Mutations in a minibinder against UDP-N-acetylglucosamine kinase

This site on a Lactobacillaceae UDP-N-acetylglucosamine kinase mixes nonpolar side chains with acidic and basic ones across several helices and loops. A binder has to cover the nonpolar patches without stranding the charges beside them. Here a 67-residue minibinder meets the site with two helices. All structures and outcomes below are computed predictions, untested by experiment.

Target sequence: MRLNNQTLILLAGAPGTGKTYTENIIKKCIPELTNVPLDRIKEHLYDEIGFDNPDEKRELDNIAYQRFYQVLGYLMAKEKMIIADYPFSYLQKNQLEKISHKYGYQVVTVRLEADLQRLYERATKRDLEGPRHLGLKMNHYHYGDLVPDQTGIDGLPSFSVFKARAIERGYQTFCVGQLISLDVNDYDKIEYETFLMNLRNAINVDLGETVDGN

Starting binder: SSKEMARNELILDQNIAASLKDIIDSNEEQYANMGGGEDADKLLDLLQFPIRLYGFVQREIAIALAQ

The two are predicted to dock like this:
Amino acid sequence: MRLNNQTLILLAGAPGTGKTYTENIIKKCIPELTNVPLDRIKEHLYDEIGFDNPDEKRELDNIAYQRFYQVLGYLMAKEKMIIADYPFSYLQKNQLEKISHKYGYQVVTVRLEADLQRLYERATKRDLEGPRHLGLKMNHYHYGDLVPDQTGIDGLPSFSVFKARAIERGYQTFCVGQLISLDVNDYDKIEYETFLMNLRNAINVDLGETVDGN
Amino acid sequence: SSKEMARNELILDQNIAASLKDIIDSNEEQYANMGGGEDADKLLDLLQFPIRLYGFVQREIAIALAQ
Repeated sequence: MRLNNQTLILLAGAPGTGKTYTENIIKKCIPELTNVPLDRIKEHLYDEIGFDNPDEKRELDNIAYQRFYQVLGYLMAKEKMIIADYPFSYLQKNQLEKISHKYGYQVVTVRLEADLQRLYERATKRDLEGPRHLGLKMNHYHYGDLVPDQTGIDGLPSFSVFKARAIERGYQTFCVGQLISLDVNDYDKIEYETFLMNLRNAINVDLGETVDGN
Repeated sequence: SSKEMARNELILDQNIAASLKDIIDSNEEQYANMGGGEDADKLLDLLQFPIRLYGFVQREIAIALAQ
């Protein structure tokens, strides 16, 4: 079974869906994939430049998006299979469509889905307890800042803000190209083997053949 | 758990580092074959960011392994 080298897998979903774990499973199944890390690009810029407020943070995020598209263009020019995870939104959709079209890339969106209340609880626990870069959860950050206690983490939204942001940005409806949805409400019930089979079939060049000749 | 989250991030970072190294190495080969000039200078400028990002990711891996 031969996979399409000109494939971009977008691993999408709101914060708290477990994209890192799923990305590692996909990469293990399809080791040819090149990982392009939008969050690590943001973290790198936070360390190099820093920010004092949410407006400055947003400016760095916009630079990170442009660097992300630059790396995608590199890889697409060399016909590499690509996976990228991010809570993709309408903010990235137009550029992802344009660059994929320019290089003739097939896009598959793997969208992880769960109830927003459950996602909020998971994302909050991750941000308070997990090994996340401090700049991702603060409204001000410079390299060398001390990690505050949980009450000093000032970039965490309330549930109402988390929900409004998900709706406004369209995390639960984001799609470029073909969609494969995965329900992640209960990690123990996820049918990973079926999901991976569906993913491989979606990008199998032999299954896409339409050579009936009329 | 927090320990499981850290393991998953380390695995991802190792895969990212390998991906960035492949980008850098393949463009270094292309650069070496160009023989200089404006196009070679543009390629070298373009490589600056992936190289700095690679260094950042390797630092994160080193920190995680020291934990």

The first variant changes binder Ser19 to Asn, and predicted binding drops sharply. In helix 1, serine lies against target loop residues Thr34 and Asn35 and hydrogen-bonds to the Asn35 backbone. Asparagine still bonds to Asn35 but loses the backbone link, suggesting that it is too large to sit as closely. The starting design remains the running best.

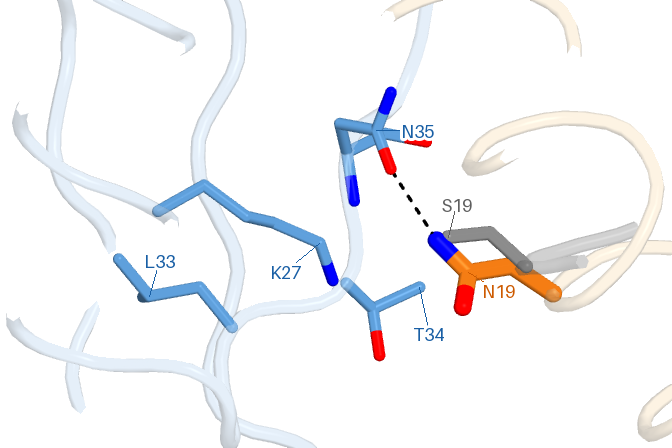
Ser19 to Asn near target Thr34 and Asn35, with the old side chain gray, the new one orange and target residues blue. Only one of the repeated predictions is pictured each time, with dashes for its possible hydrogen bonds; the text goes by what most predictions agree on, which may be fewer bonds.

Following mutation of binder Asn8 to Gln, the modelled complex shows improved binding. This helix 1 residue keeps its contact with target Tyr21 and its backbone hydrogen bond to Asn24, and now bonds to Asn24 through its side chain too. The extra methylene probably brings the amide within reach. Gln8 is carried forward.

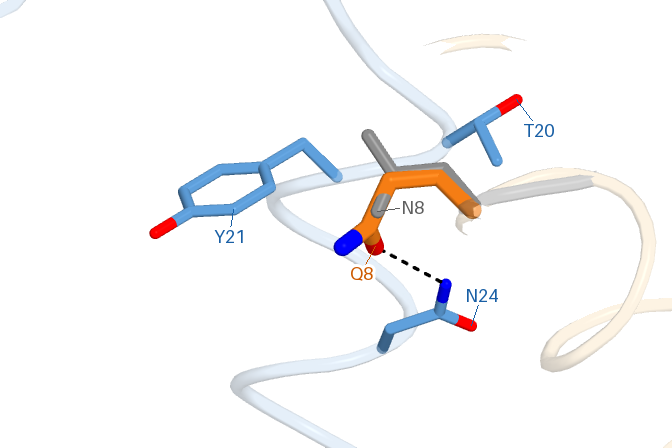
Asn8 to Gln beside target Thr20, Tyr21 and Asn24.

Built from the running best, the variant with Ser26 to Ala and Phe49 to Tyr is predicted to be the weaker binder. Position 26 only grazes the target either way. In helix 2, Tyr49 still meets target Ile41 and Arg67 but leaves Val71, while binder Met5 loses target Pro131. A hydroxyl may suit the largely nonpolar patch poorly, though neither mutation is tested alone. Both are discarded.

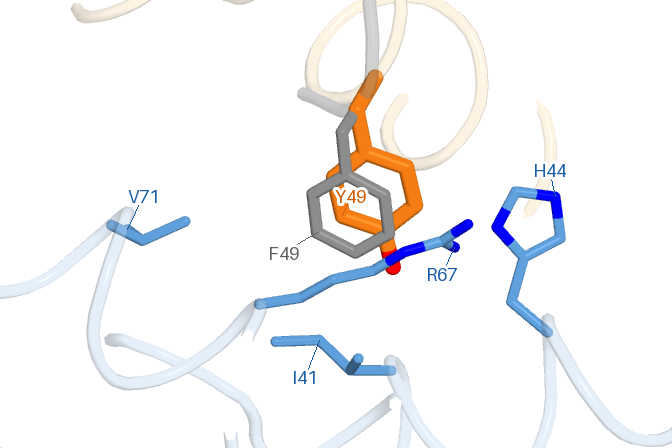
Phe49 to Tyr among target Ile41, His44, Arg67 and Val71.

With binder Ser26 changed to Asp and Phe56 to Tyr, computed binding holds steady. Asp26 gains a salt bridge to target Lys80. Tyr56 stays against target Glu43 and His44 and hydrogen-bonds to Glu43, but gives up Arg40. The new polar contacts may only repay the cost of shedding water, and the running best stands.

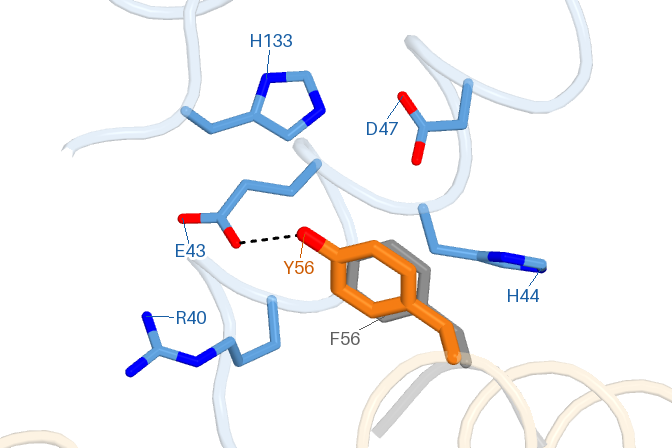
Phe56 to Tyr near target Arg40, Glu43 and His44.

After mutation of binder Phe49 to Pro, the complex shows severely impaired binding in the prediction. The ring covers target Ile41, Arg67 and Val71, whereas proline makes no lasting contact. Binder Glu9 also loses its packing against target Thr20. Lacking a backbone amide hydrogen, proline may disturb helix 2 as well as vacating the patch. Phe49 stays.

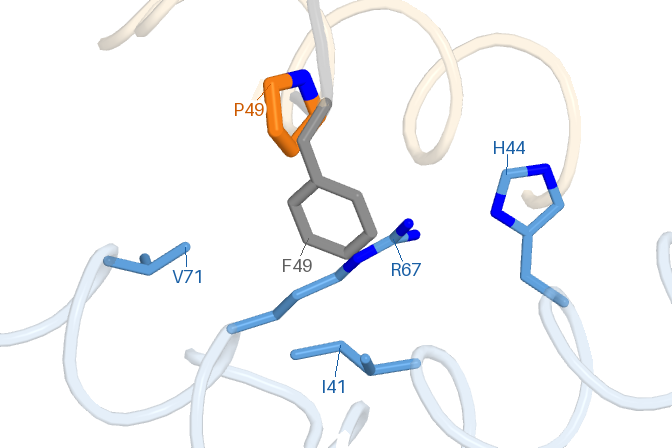
Phe49 to Pro opposite target Ile41, Arg67 and Val71.

The Glu9 to Met variant is expected to bind far more weakly than the running best. Glutamate rests against target Thr20 and hydrogen-bonds to it, while methionine merely brushes Thr20, Arg40 and Pro131. Binder Phe56 also loses target Arg40. This polar spot beside an arginine appears to favor a carboxylate, and Glu9 is retained.

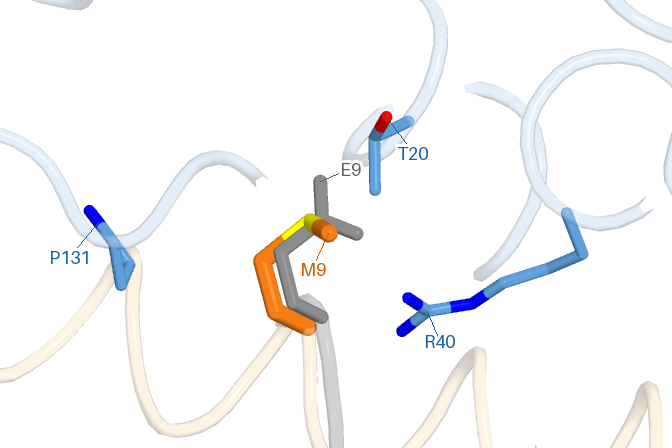
Glu9 to Met with target Thr20, Arg40 and Pro131.

Changing binder Gln8 to Val and Ser19 to Gln makes modelled binding fall steeply. Valine gives up target Tyr21 and Asn24, and Gln19 leaves the Asn35 backbone for glancing contact with Leu75 and Lys80. Binder Met5 and Glu9 lose contacts too, suggesting that helix 1 shifts. Either mutation could be responsible, and neither is kept.

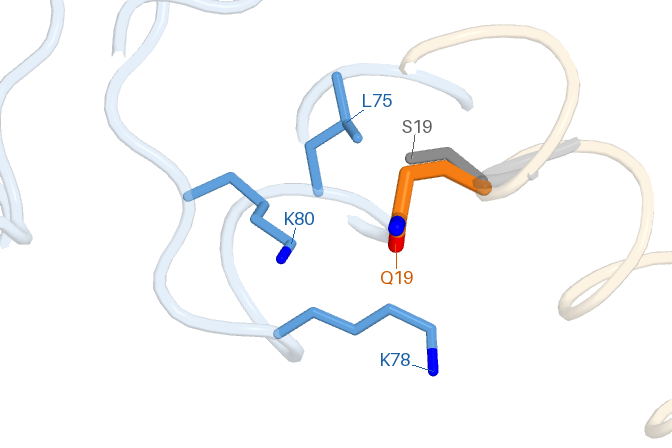
Ser19 to Gln near target Leu75, Lys78 and Lys80, with the old binder laid onto the new pose.

Following mutation of binder Phe49 to Trp, predicted binding is essentially unchanged. The indole covers target Ile41, Arg67 and Val71 as phenylalanine does and adds a hydrogen bond to Gln70, while binder Phe56 loses target Arg40. There seems to be room for a larger ring but no net benefit, so phenylalanine remains.

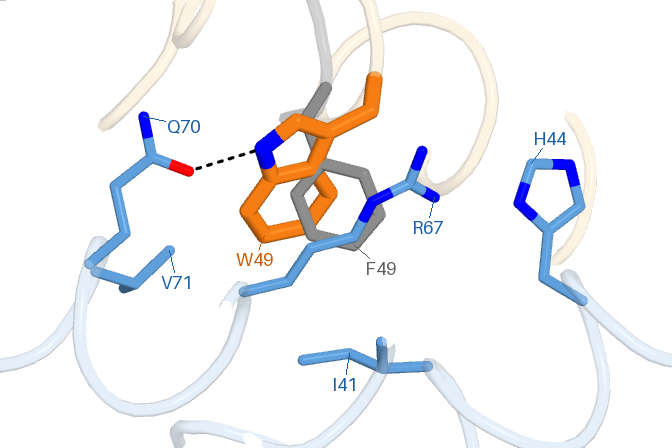
Phe49 to Trp among target Ile41, Arg67, Gln70 and Val71.

The variant combining Ile11 to Val with Ser19 to Thr is predicted to be much the weaker binder and is set aside. In the running best, Ile11 touches target Asn24 and Ser19 holds the Asn35 backbone. The variant cannot be placed reliably on the target, so contacts cannot explain the loss or assign it to either mutation.

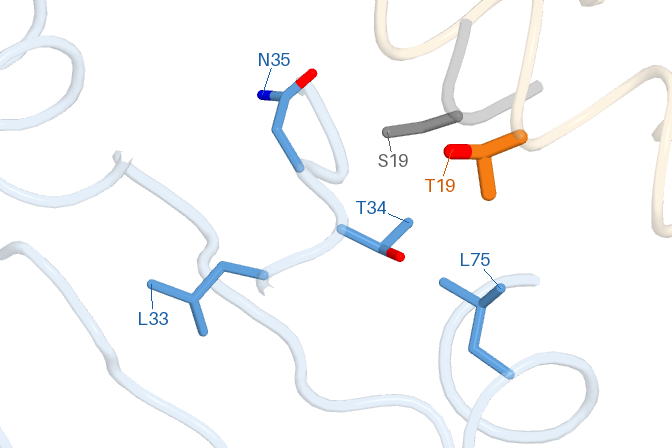
Ser19 to Thr near target Leu33, Thr34, Asn35 and Leu75.

With binder Leu46 changed to Glu and Glu60 to Arg, both in helix 2, computed binding rises. Position 46 lets go of target Tyr74. Position 60 exchanges a like-charge approach to target Asp47 for a salt bridge with Glu43, although it now lies against the positive Arg40. Binder Arg59 loses target Asp47 and Tyr143. The charge reversal is a plausible but unisolated cause of the gain, and both mutations are carried forward.

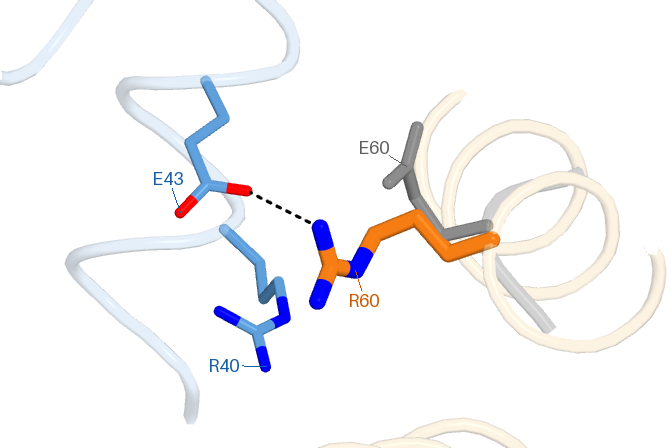
Glu60 to Arg beside target Arg40 and Glu43.

After mutation of binder Asn27 to Met, the modelled complex binds better. This helix 1 position still lies against target Tyr74, with a backbone hydrogen bond replacing the side-chain one. Binder Ser26 and Ser19 gain hydrogen bonds to target Tyr74 and Asn35, respectively, and binder Ile23 reaches target Thr34. Methionine may help this whole stretch settle, and it joins the running best.

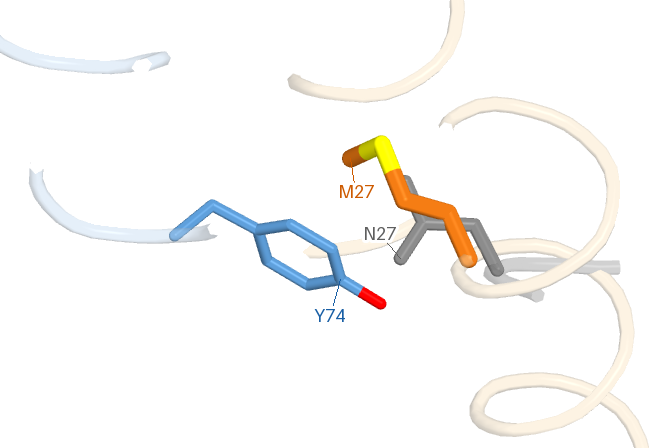
Asn27 to Met against target Tyr74.

The Gln30 to Asp variant is predicted to bind neither more nor less strongly than the running best. Glutamine hydrogen-bonds to target Tyr74 and Lys78; aspartate keeps the Tyr74 bond and forms a salt bridge with Lys78. Either polar arrangement seems adequate, and Gln30 stays.

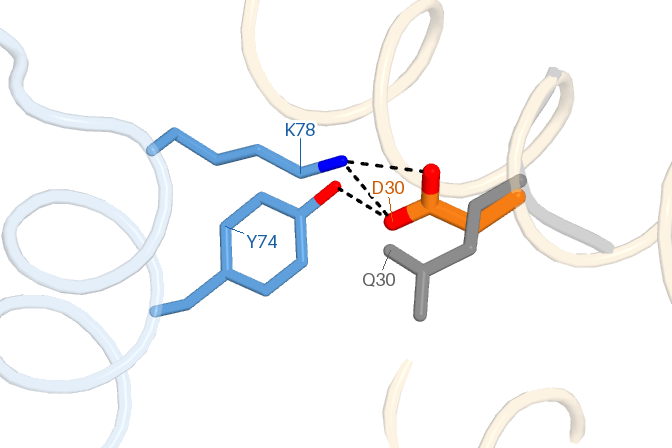
Gln30 to Asp with target Tyr74 and Lys78.

Changing binder Met27 to Tyr and Gln30 to Trp lowers computed binding. Tyr27 touches target Tyr74 without the backbone hydrogen bond, and Trp30 holds neither Tyr74 nor Lys78. Binder Ile23 and Ser26 lose some packing, although Phe49 regains target Val71. The bulky rings may fit poorly here, but their effects cannot be separated. Neither is adopted.

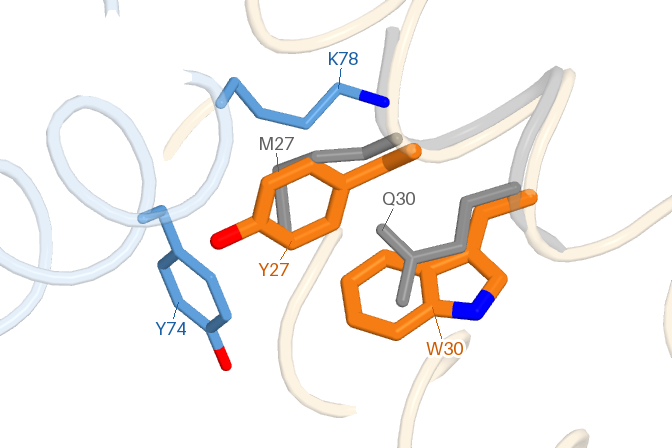
Met27 to Tyr and Gln30 to Trp near target Tyr74 and Lys78.

Following mutation of binder Arg52 to Phe, the complex shows about the same predicted binding. Arginine pairs with target Glu48 but sits near the positive Arg67, whereas phenylalanine only skims His44. Losing an attraction and a repulsion together may cancel out. The running best keeps Arg52.

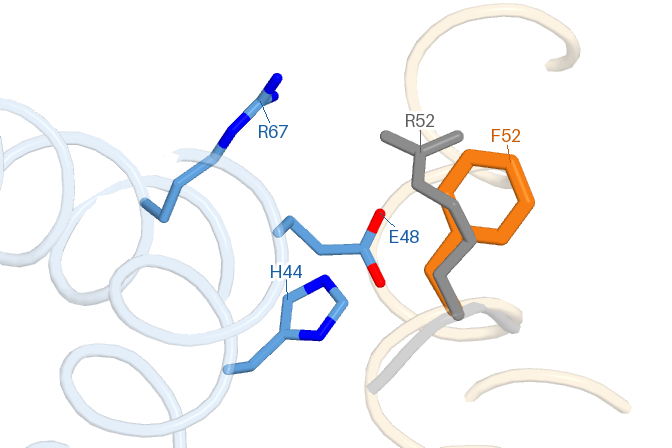
Arg52 to Phe with target His44, Glu48 and Arg67.

The Leu12 to Gln variant is roughly level with the running best in modelled binding. Leucine leans on target Thr20 and Glu23. Glutamine keeps Thr20 and hydrogen-bonds to Glu23, Arg40 and Asp85, but binder Glu9 and Ser19 lose bonds to target Thr20 and Asn35. The gains and losses appear to balance, and Leu12 remains.

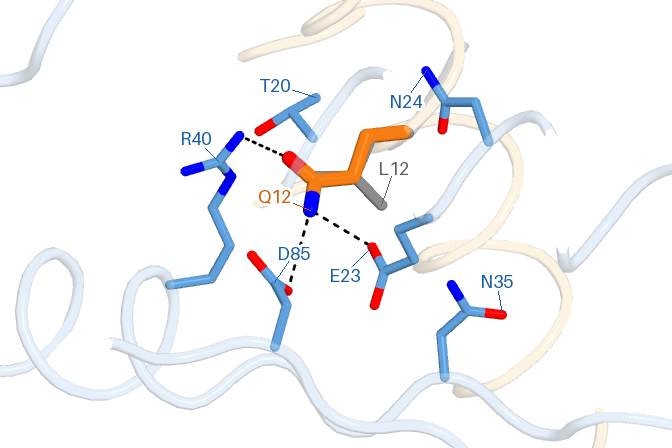
Leu12 to Gln among target Thr20, Glu23, Arg40 and Asp85.

With binder Leu53 changed to Arg, predicted binding drops sharply, and leucine is kept. It nestles against target Arg40, Ile41 and His44, where a long, positive side chain would plausibly be crowded and repelled. The variant's placement is too uncertain for contacts to confirm this.

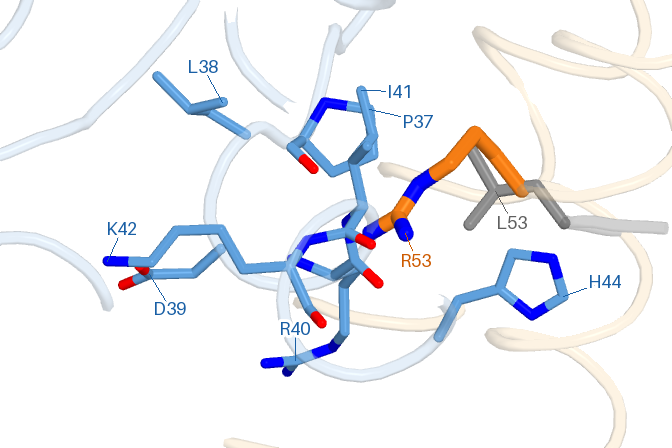
Leu53 to Arg near target Arg40, Ile41 and His44, with the variant laid onto the earlier design's pose.

The best design overall carries Asn8 to Gln, Asn27 to Met, Leu46 to Glu and Glu60 to Arg. It is predicted to bind far better than the start, with a confidently modelled interface.

Final binder: SSKEMARQELILDQNIAASLKDIIDSMEEQYANMGGGEDADKLLDELQFPIRLYGFVQRRIAIALAQ

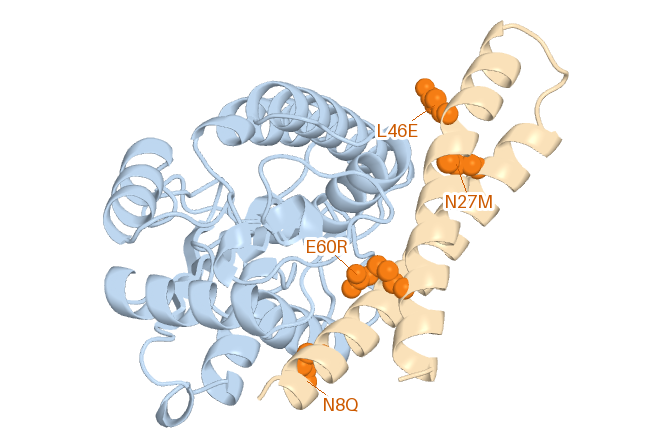
The final complex, with the target pale blue, the binder pale orange and side chains that differ from the start as orange spheres.

Along binder helix 1, the predictions favor polar side chains matched to their partners: Gln8 reaching target Asn24, Glu9 at Thr20 and Arg40, and a small Ser19 against the Asn35 backbone. Further along, they favor flexible, nonpolar Met27 on target Tyr74, with glutamine or aspartate at binder position 30. In helix 2 they favor phenylalanine or tryptophan at 49 and leucine at 53, both over target Ile41, and Arg60 near target Glu43, tested only alongside binder Glu46. Binder positions 12 and 52 tolerate quite different chemistry, and extra polar contacts do not by themselves ensure a gain.

The predictions argue against methionine at binder position 9, proline at 49 and arginine at 53. They also discourage enlarging Ser19, although only asparagine is tested there alone. Valine at 8 or 11, tyrosine at 49 and large rings at 27 and 30 deserve caution, on the weaker evidence of paired mutations.